User: Which surface does this minibinder cover on its target, L-dopachrome isomerase from Schizopora paradoxa?

Target sequence: MPFIQLETNIKVEDSKTLVTKLSKLSSRLLGRPESLILVKYTHNEALCFDGTFEPAFCLQAASLGDFSPEKNPGLIAEYTAFLKENLPGADDKRGFVVFHDPGPDSIGFTGTTIAQLLKKAKEGSQ

Starting binder: NNLTPEQLEEAAEDALALLLLEFEFYRKRYGSKMDKESLELFYEQLEEIRKKKYPYMSEDVKKKYKKFEKFLKKKIKEQ

Predicted starting complex, target first:
Amino acid sequence: MPFIQLETNIKVEDSKTLVTKLSKLSSRLLGRPESLILVKYTHNEALCFDGTFEPAFCLQAASLGDFSPEKNPGLIAEYTAFLKENLPGADDKRGFVVFHDPGPDSIGFTGTTIAQLLKKAKEGSQ
Amino acid sequence: NNLTPEQLEEAAEDALALLLLEFEFYRKRYGSKMDKESLELFYEQLEEIRKKKYPYMSEDVKKKYKKFEKFLKKKIKEQ
Repeated sequence: MPFIQLETNIKVEDSKTLVTKLSKLSSRLLGRPESLILVKYTHNEALCFDGTFEPAFCLQAASLGDFSPEKNPGLIAEYTAFLKENLPGADDKRGFVVFHDPGPDSIGFTGTTIAQLLKKAKEGSQ
Repeated sequence: NNLTPEQLEEAAEDALALLLLEFEFYRKRYGSKMDKESLELFYEQLEEIRKKKYPYMSEDVKKKYKKFEKFLKKKIKEQ
């Protein structure tokens, strides 16, 4: 159920290729098929870091059970390397990579919460 | 964190249940078009659960684990 959001003041000519690459990277890094990965790219010319509009980025990733203090440094390194390679002029000193586990009660799919889907699945398979 | 035995058992059940739910959505979407690479990703996630949480699983959850493991091995071999 990963949801990846990239916001940057860096304009990319082929944003669909960028999100396709980010989706495949996220599938490999998080060990989940792309079929449940949602990726968003936003160009925001007003994105500001250190009080300036020079190249900057923010990548936020939300997922259930994929983040921990042990895993996160490696994941952040991989996402940072991707951004430096694919965002022209990106500087790893001018952006954040942020991870969030929303919990199963705070993420929805198919019109209900993941918590409700899990509850029904546990009842049905017993 | 020092989790209680009951909290460890619940965490183990929830981890497997989430993986099974994610697999069910994948299977419904792709049906006979399920690919080896994706099936191997599910198997790798299942092995991670085994390494960390299998000792805390109830007998019913262990049965579900083994059933899913057997199914994935079969499907991967069929690719």

Advisor: It covers a largely nonpolar patch around the target's Met1, Leu36, Leu64, Phe109, Leu117 and Leu118, the loop from Gly31 to Ser35, and the charged Arg32 and Lys122. The binder's first helix makes most of the contacts, and its second lies along that loop. All structures and changes in binding here come from computation, not experiment.

User: Take the starting binder as the parent. What happens with glycine in place of Leu18, leucine in place of Tyr30 and tyrosine in place of Leu41?

Advisor: This mutant is expected to reduce affinity. In the parent, Leu18 and Tyr30 on the first helix meet the target's Leu64 and Ser35, and Leu41 on the second meets its Gly31. The mutant cannot be placed reliably. Glycine removes a nonpolar side chain and tends to loosen helices, but any of the replacements could be responsible.

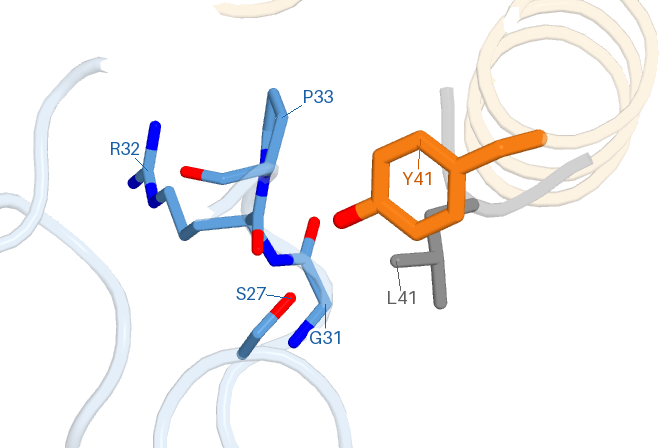
Tyrosine in place of Leu41 near the target's Gly31 and Pro33, with the old side chain gray, the new one orange and target residues blue. The close-ups each come from a single predicted structure, whose polar contacts are dashed; some don't hold up in repeat predictions, and the text doesn't count them.

User: What about proline in place of Ala17, tyrosine in place of Glu22 and glutamate in place of Arg29?

Advisor: Affinity is expected to fall sharply. All three sit on the first helix, where Ala17 touches the target's Lys122, Glu22 pairs with its Arg32 and hydrogen-bonds to its Met1 backbone, and Arg29 bonds to its Ser35 backbone. No dependable pose emerges. Proline may disrupt the helix, and the other replacements may forfeit those polar links.

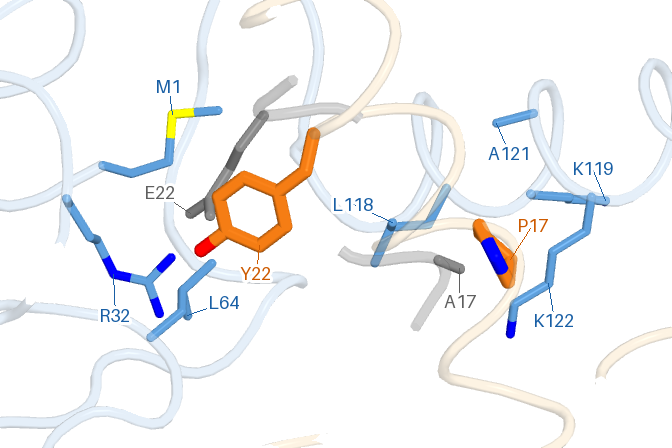
Tyrosine in place of Glu22 and proline in place of Ala17, overlaid on the parent's pose near the target's Met1, Arg32 and Lys122.

User: And just lysine in place of Arg29?

Advisor: Predicted affinity is essentially unchanged. Lysine keeps the positive charge but loses the hydrogen bond to the target's Ser35 backbone, suggesting that this bond is dispensable. The parent stays.

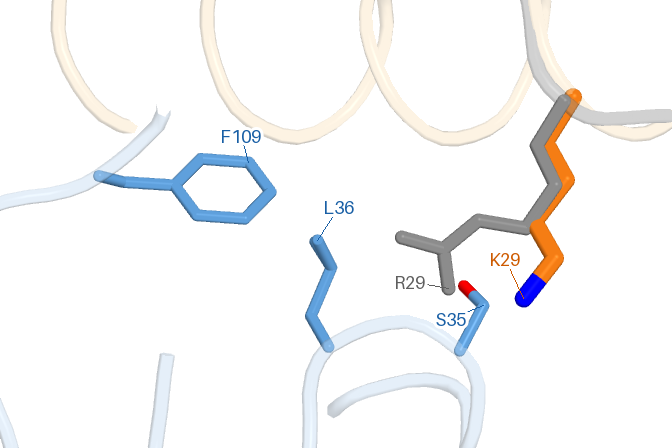
Lysine in place of Arg29, with the target's Ser35, Leu36 and Phe109.

User: How about isoleucine in place of Leu18, lysine in place of Phe25 and leucine in place of Gln45?

Advisor: These are expected to reduce affinity, and the mutant's pose is uncertain. In the parent, Phe25 on the first helix nestles among the target's Met1, Leu36, Phe109, Thr110 and Leu117, probably a poor home for a charge. Leucine also lacks the amide with which Gln45, on the second helix, bonds to the target's Leu30 backbone.

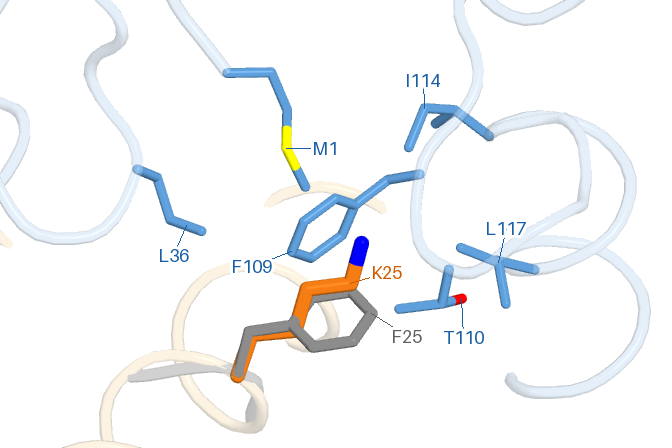
Lysine in place of Phe25, overlaid on the parent's pose near the target's Leu36, Phe109 and Leu117.

User: Arginine in place of Glu13, valine in place of Leu18 and asparagine in place of Leu41?

Advisor: Reduced affinity is expected, with no trustworthy pose. Glu13 on the first helix lies against the target's Lys122, which could repel arginine. Valine and asparagine might also cover the target's Leu64 and Gly31 less well than the leucines do.

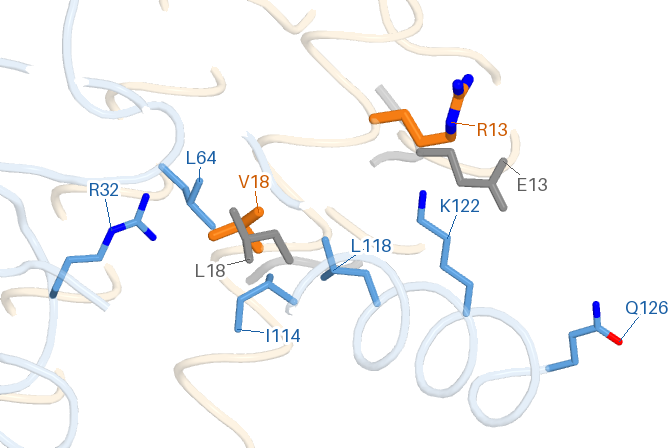
Valine in place of Leu18 and arginine in place of Glu13, with the target's Leu64 and Lys122.

User: What comes of tyrosine in place of Phe25, methionine in place of Phe42 and serine in place of Lys64?

Advisor: Affinity is expected to stay about level, so the parent stands. Tyr25 keeps the target's Leu36 and Phe109, trading its other neighbours for Ser35. Met42 on the second helix rests on the target's Pro33 as phenylalanine does, while Ser64 on the third loses a hydrogen bond to its Ser125. The set seems tolerated, though gains could be masking losses.

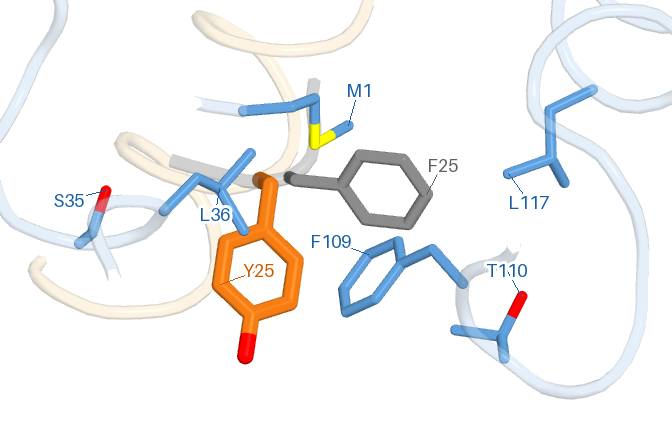
Tyrosine in place of Phe25, with the target's Ser35, Leu36 and Phe109.

User: And tyrosine in place of Leu18?

Advisor: This replacement is expected to enhance affinity, and the mutant becomes the parent. Where leucine reaches only the target's Leu64, tyrosine also contacts its Met1 and Ile114 and hydrogen-bonds to the Met1 backbone. The site appears to suit a long aromatic side chain with a polar tip.

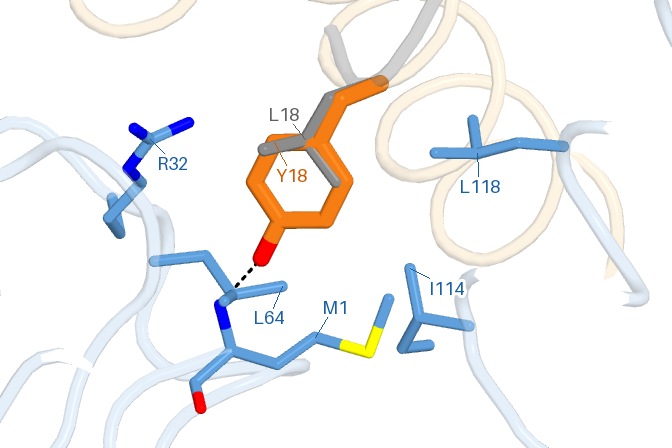
Tyrosine in place of Leu18, with the target's Met1, Leu64 and Ile114.

User: What of glutamate in place of Asp14, tyrosine in place of Ala17 and histidine in place of Leu41?

Advisor: Together they are expected to reduce affinity. Tyr17 gains contact with the target's Ala121, Lys122 and Ser125, but the binder's Lys64 loses its bond to Ser125. Glu14 on the first helix gives up aspartate's salt bridge to the target's Lys122, which the binder's Glu13 takes over, and His41 only grazes the target's Gly31. The losses apparently outweigh the added contact.

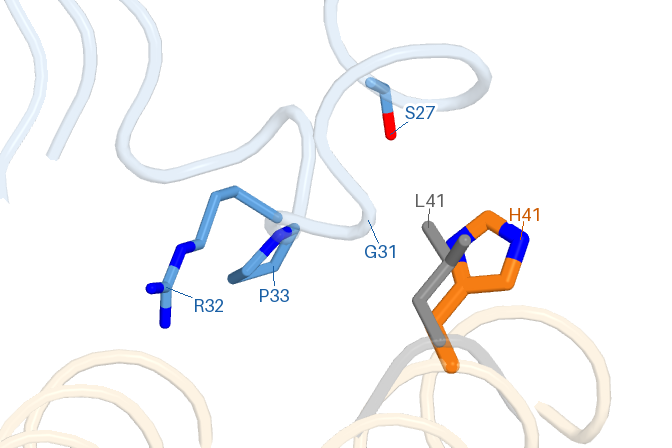
Histidine in place of Leu41, with the target's Ser27 and Gly31.

User: Aspartate in place of Arg29 and aspartate in place of Leu41?

Advisor: The pair is expected to reduce affinity. Asp29 loses the bond to the target's Ser35, and Asp41 hardly reaches its Gly31. Since Lys29 loses that bond harmlessly, the likelier causes are the added negative charge, aspartate's poor fit in helices or the missing leucine contact.

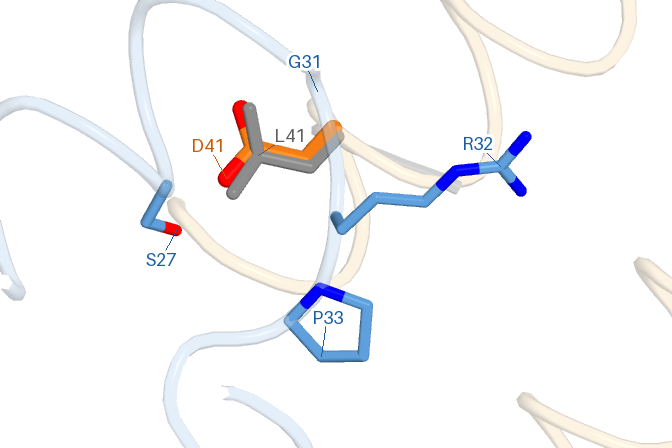
Aspartate in place of Leu41, with the target's Ser27 and Gly31.

User: Next, methionine in place of Leu21, aspartate in place of Glu22 and asparagine in place of Gln45?

Advisor: A large reduction in affinity is expected, and the pose is unresolved. In the parent, Leu21 on the first helix lies against the target's Leu117 and Leu118, while Glu22 and Gln45 both touch its Arg32. Aspartate and asparagine are each a carbon shorter and may fail to span the gap.

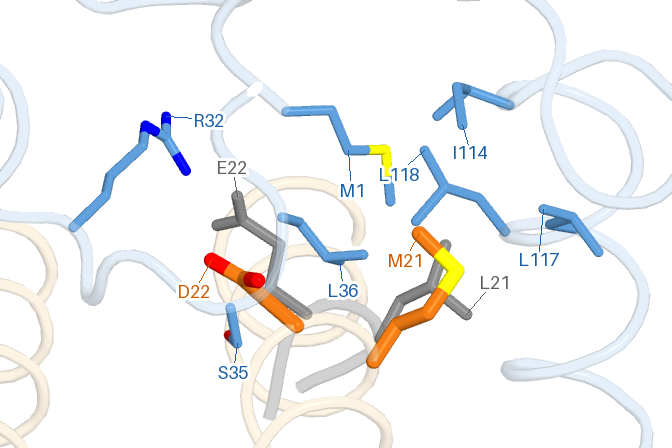
Methionine in place of Leu21 and aspartate in place of Glu22, with the target's Arg32, Leu117 and Leu118.

User: What about tyrosine in place of Glu22, tryptophan in place of Phe42 and tryptophan in place of Gln45?

Advisor: The expected effect is reduced affinity. Tyr22 loses the links to the target's Arg32 charge and Met1 backbone, bonding to its Ser35 backbone instead. Trp42 still meets the target's Pro33, but Trp45 drops the bond to its Leu30. The binder's Arg29 and Leu41 lose contacts too, so the bulky rings may be crowding the loop.

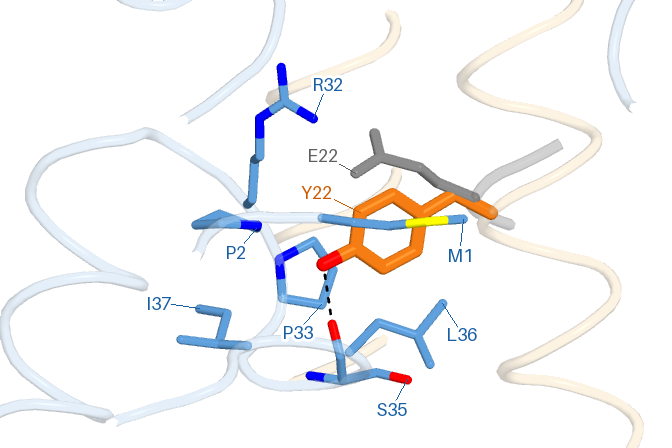
Tyrosine in place of Glu22, with the target's Met1, Arg32, Ser35 and Leu36.

User: And leucine in place of Glu22 with lysine in place of Gln45?

Advisor: This mutant is expected to enhance affinity and takes over as parent. Leu22 gives up glutamate's polar links but stays against the target's Met1, Arg32 and Leu36. Lys45 keeps the bond to the target's Leu30 backbone and adds a salt bridge to its Asp66, despite the positive Arg32 and Lys71 nearby. Either replacement could supply the gain.

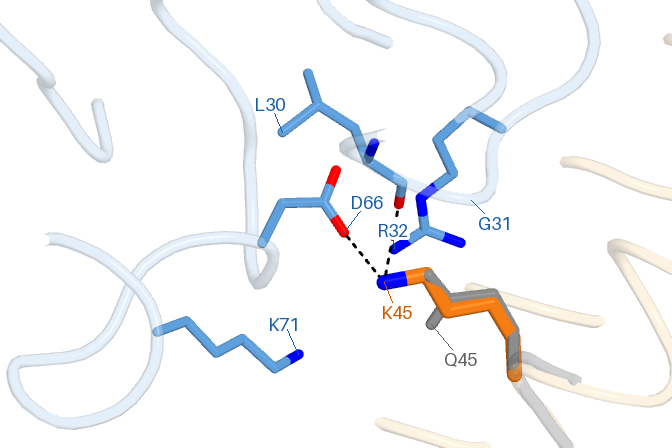
Lysine in place of Gln45, with the target's Leu30, Arg32, Asp66 and Lys71.

User: Leucine in place of Tyr18, histidine in place of Arg29 and isoleucine in place of Lys45?

Advisor: These are expected to reduce affinity greatly, leaving no reliable pose. Leucine undoes the favorable tyrosine, and isoleucine cannot make lysine's bonds to the target's Leu30 and Asp66. Histidine's share is unclear.

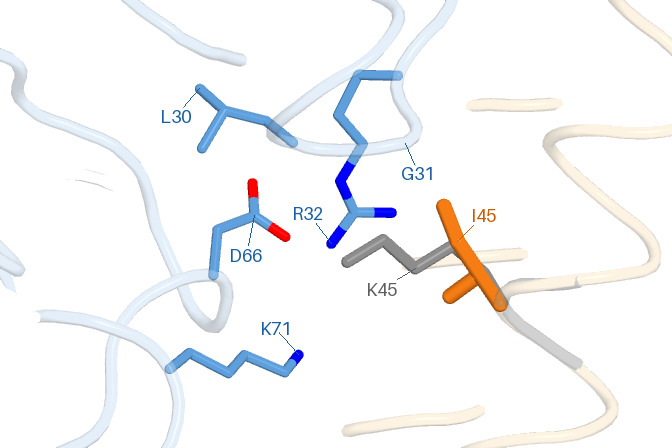
Isoleucine in place of Lys45, overlaid on the parent's pose near the target's Leu30 and Asp66.

User: What does lysine in place of Leu22 do alone?

Advisor: It is expected to reduce affinity steeply. Lysine loses leucine's contacts with the target's Met1 and Leu36 and sits beside its Arg32. Repulsion and lost nonpolar contact probably both count, and the binder's Arg29 and Tyr30 also let go of the target's Ser35.

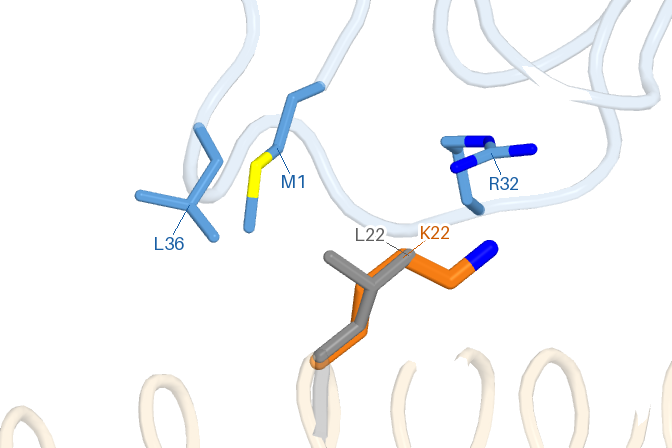
Lysine in place of Leu22, with the target's Met1, Arg32 and Leu36.

User: How about glutamate in place of Leu19, aspartate in place of Ser38 and methionine in place of Glu47?

Advisor: Enhanced affinity is expected, making this the new parent. On the first helix, Glu19 turns a faint contact with the target's Arg32 into a salt bridge. On the second, Asp38 settles more firmly on the target's Pro33, while position 47 has no steady partner before or after. The salt bridge is a plausible cause, though no mutant isolates it.

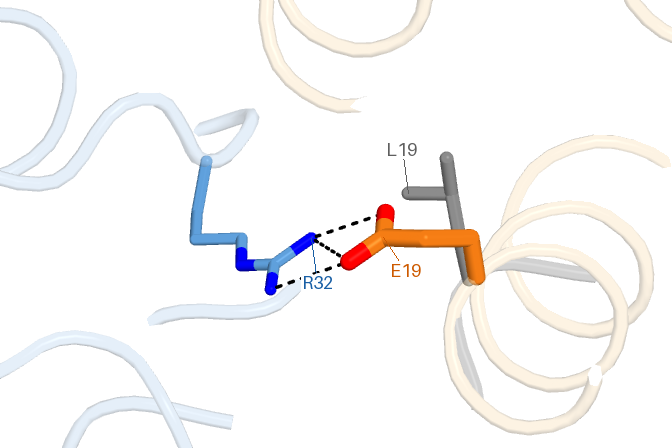
Glutamate in place of Leu19, with the target's Arg32.

User: Phenylalanine in place of Tyr18, asparagine in place of Phe25 and threonine in place of Glu48?

Advisor: This combination is expected to reduce affinity. Phe18 still touches the target's Leu64 and Ile114 but has no hydroxyl for its Met1 backbone. Asn25 keeps the target's Phe109 but loses Leu117, and Thr48 on the second helix gives up a salt bridge to its Lys71. Each loss could contribute.

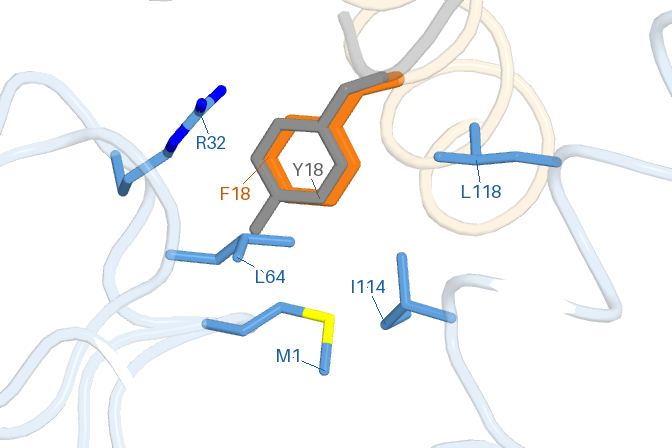
Phenylalanine in place of Tyr18, with the target's Met1, Leu64 and Ile114.

User: And leucine in place of Ala17, lysine in place of Tyr30 and asparagine in place of Lys53?

Advisor: The mutant is expected to enhance affinity, so it becomes the parent. Leu17 lies against the target's Lys122, which alanine only brushes, and the binder's Glu10 gains a salt bridge to that lysine. Lys30 has less contact with the target's Ser35 than tyrosine does, and position 53 on the second helix has no lasting contact either way. Closer contact around Lys122 may explain the result.

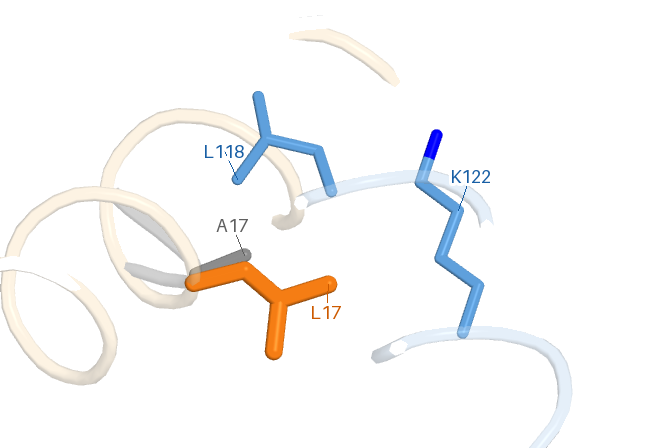
Leucine in place of Ala17, with the target's Leu118 and Lys122.

User: What about isoleucine in place of Leu21, glutamine in place of Met34 and alanine in place of Gln79?

Advisor: Little change in affinity is expected, and the parent is kept. Ile21 stays on the target's Leu117 and trades its Ile114 for Leu118, apparently an even nonpolar exchange. The other positions lie in loops and make no steady target contact before or after.

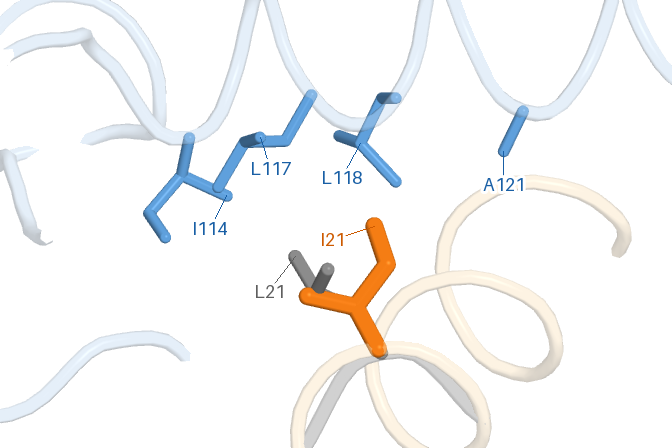
Isoleucine in place of Leu21, with the target's Ile114, Leu117 and Leu118.

User: Which design is best overall, and what does this target want from a binder?

Advisor: The current parent is best, with a confidently modelled interface and far higher expected affinity than the start.

Final binder: NNLTPEQLEEAAEDALLYELLLFEFYRKRKGSKMDKEDLELFYEKLMEIRKKNYPYMSEDVKKKYKKFEKFLKKKIKEQ

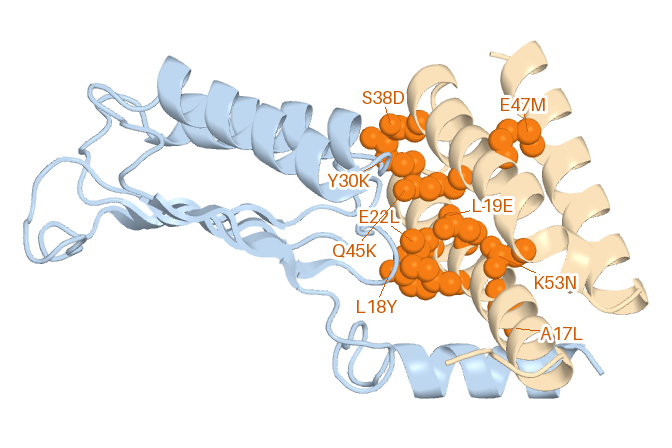
The final complex, with the target pale blue, the binder pale orange and side chains that differ from the start as orange spheres.

The predictions favor a largely nonpolar face on the binder's first helix. Tyr18, the only gain shown in isolation, covers the target's Leu64 and Ile114 and bonds to its Met1 backbone. Around it they favor leucine or isoleucine at 21, leucine at 22 and an aromatic ring at 25, facing the target's Leu117, Met1 and Phe109 respectively.

With support mostly from combined replacements, they also favor binder residues that complement the rim: Glu10, Asp14 and Leu17 at the target's Lys122, Glu19 at its Arg32, Lys45 at its Leu30 and Asp66, Glu48 at its Lys71, and Leu41 and Phe42 over its Gly31 to Pro33 loop.

The clearest thing to avoid is lysine at binder position 22, beside the target's Arg32. Less certainly, the predictions disfavor proline in the first helix, small side chains at 18, lysine or asparagine at 25, polar replacements for Leu41, and side chains at 45 that cannot hydrogen-bond to the target's loop.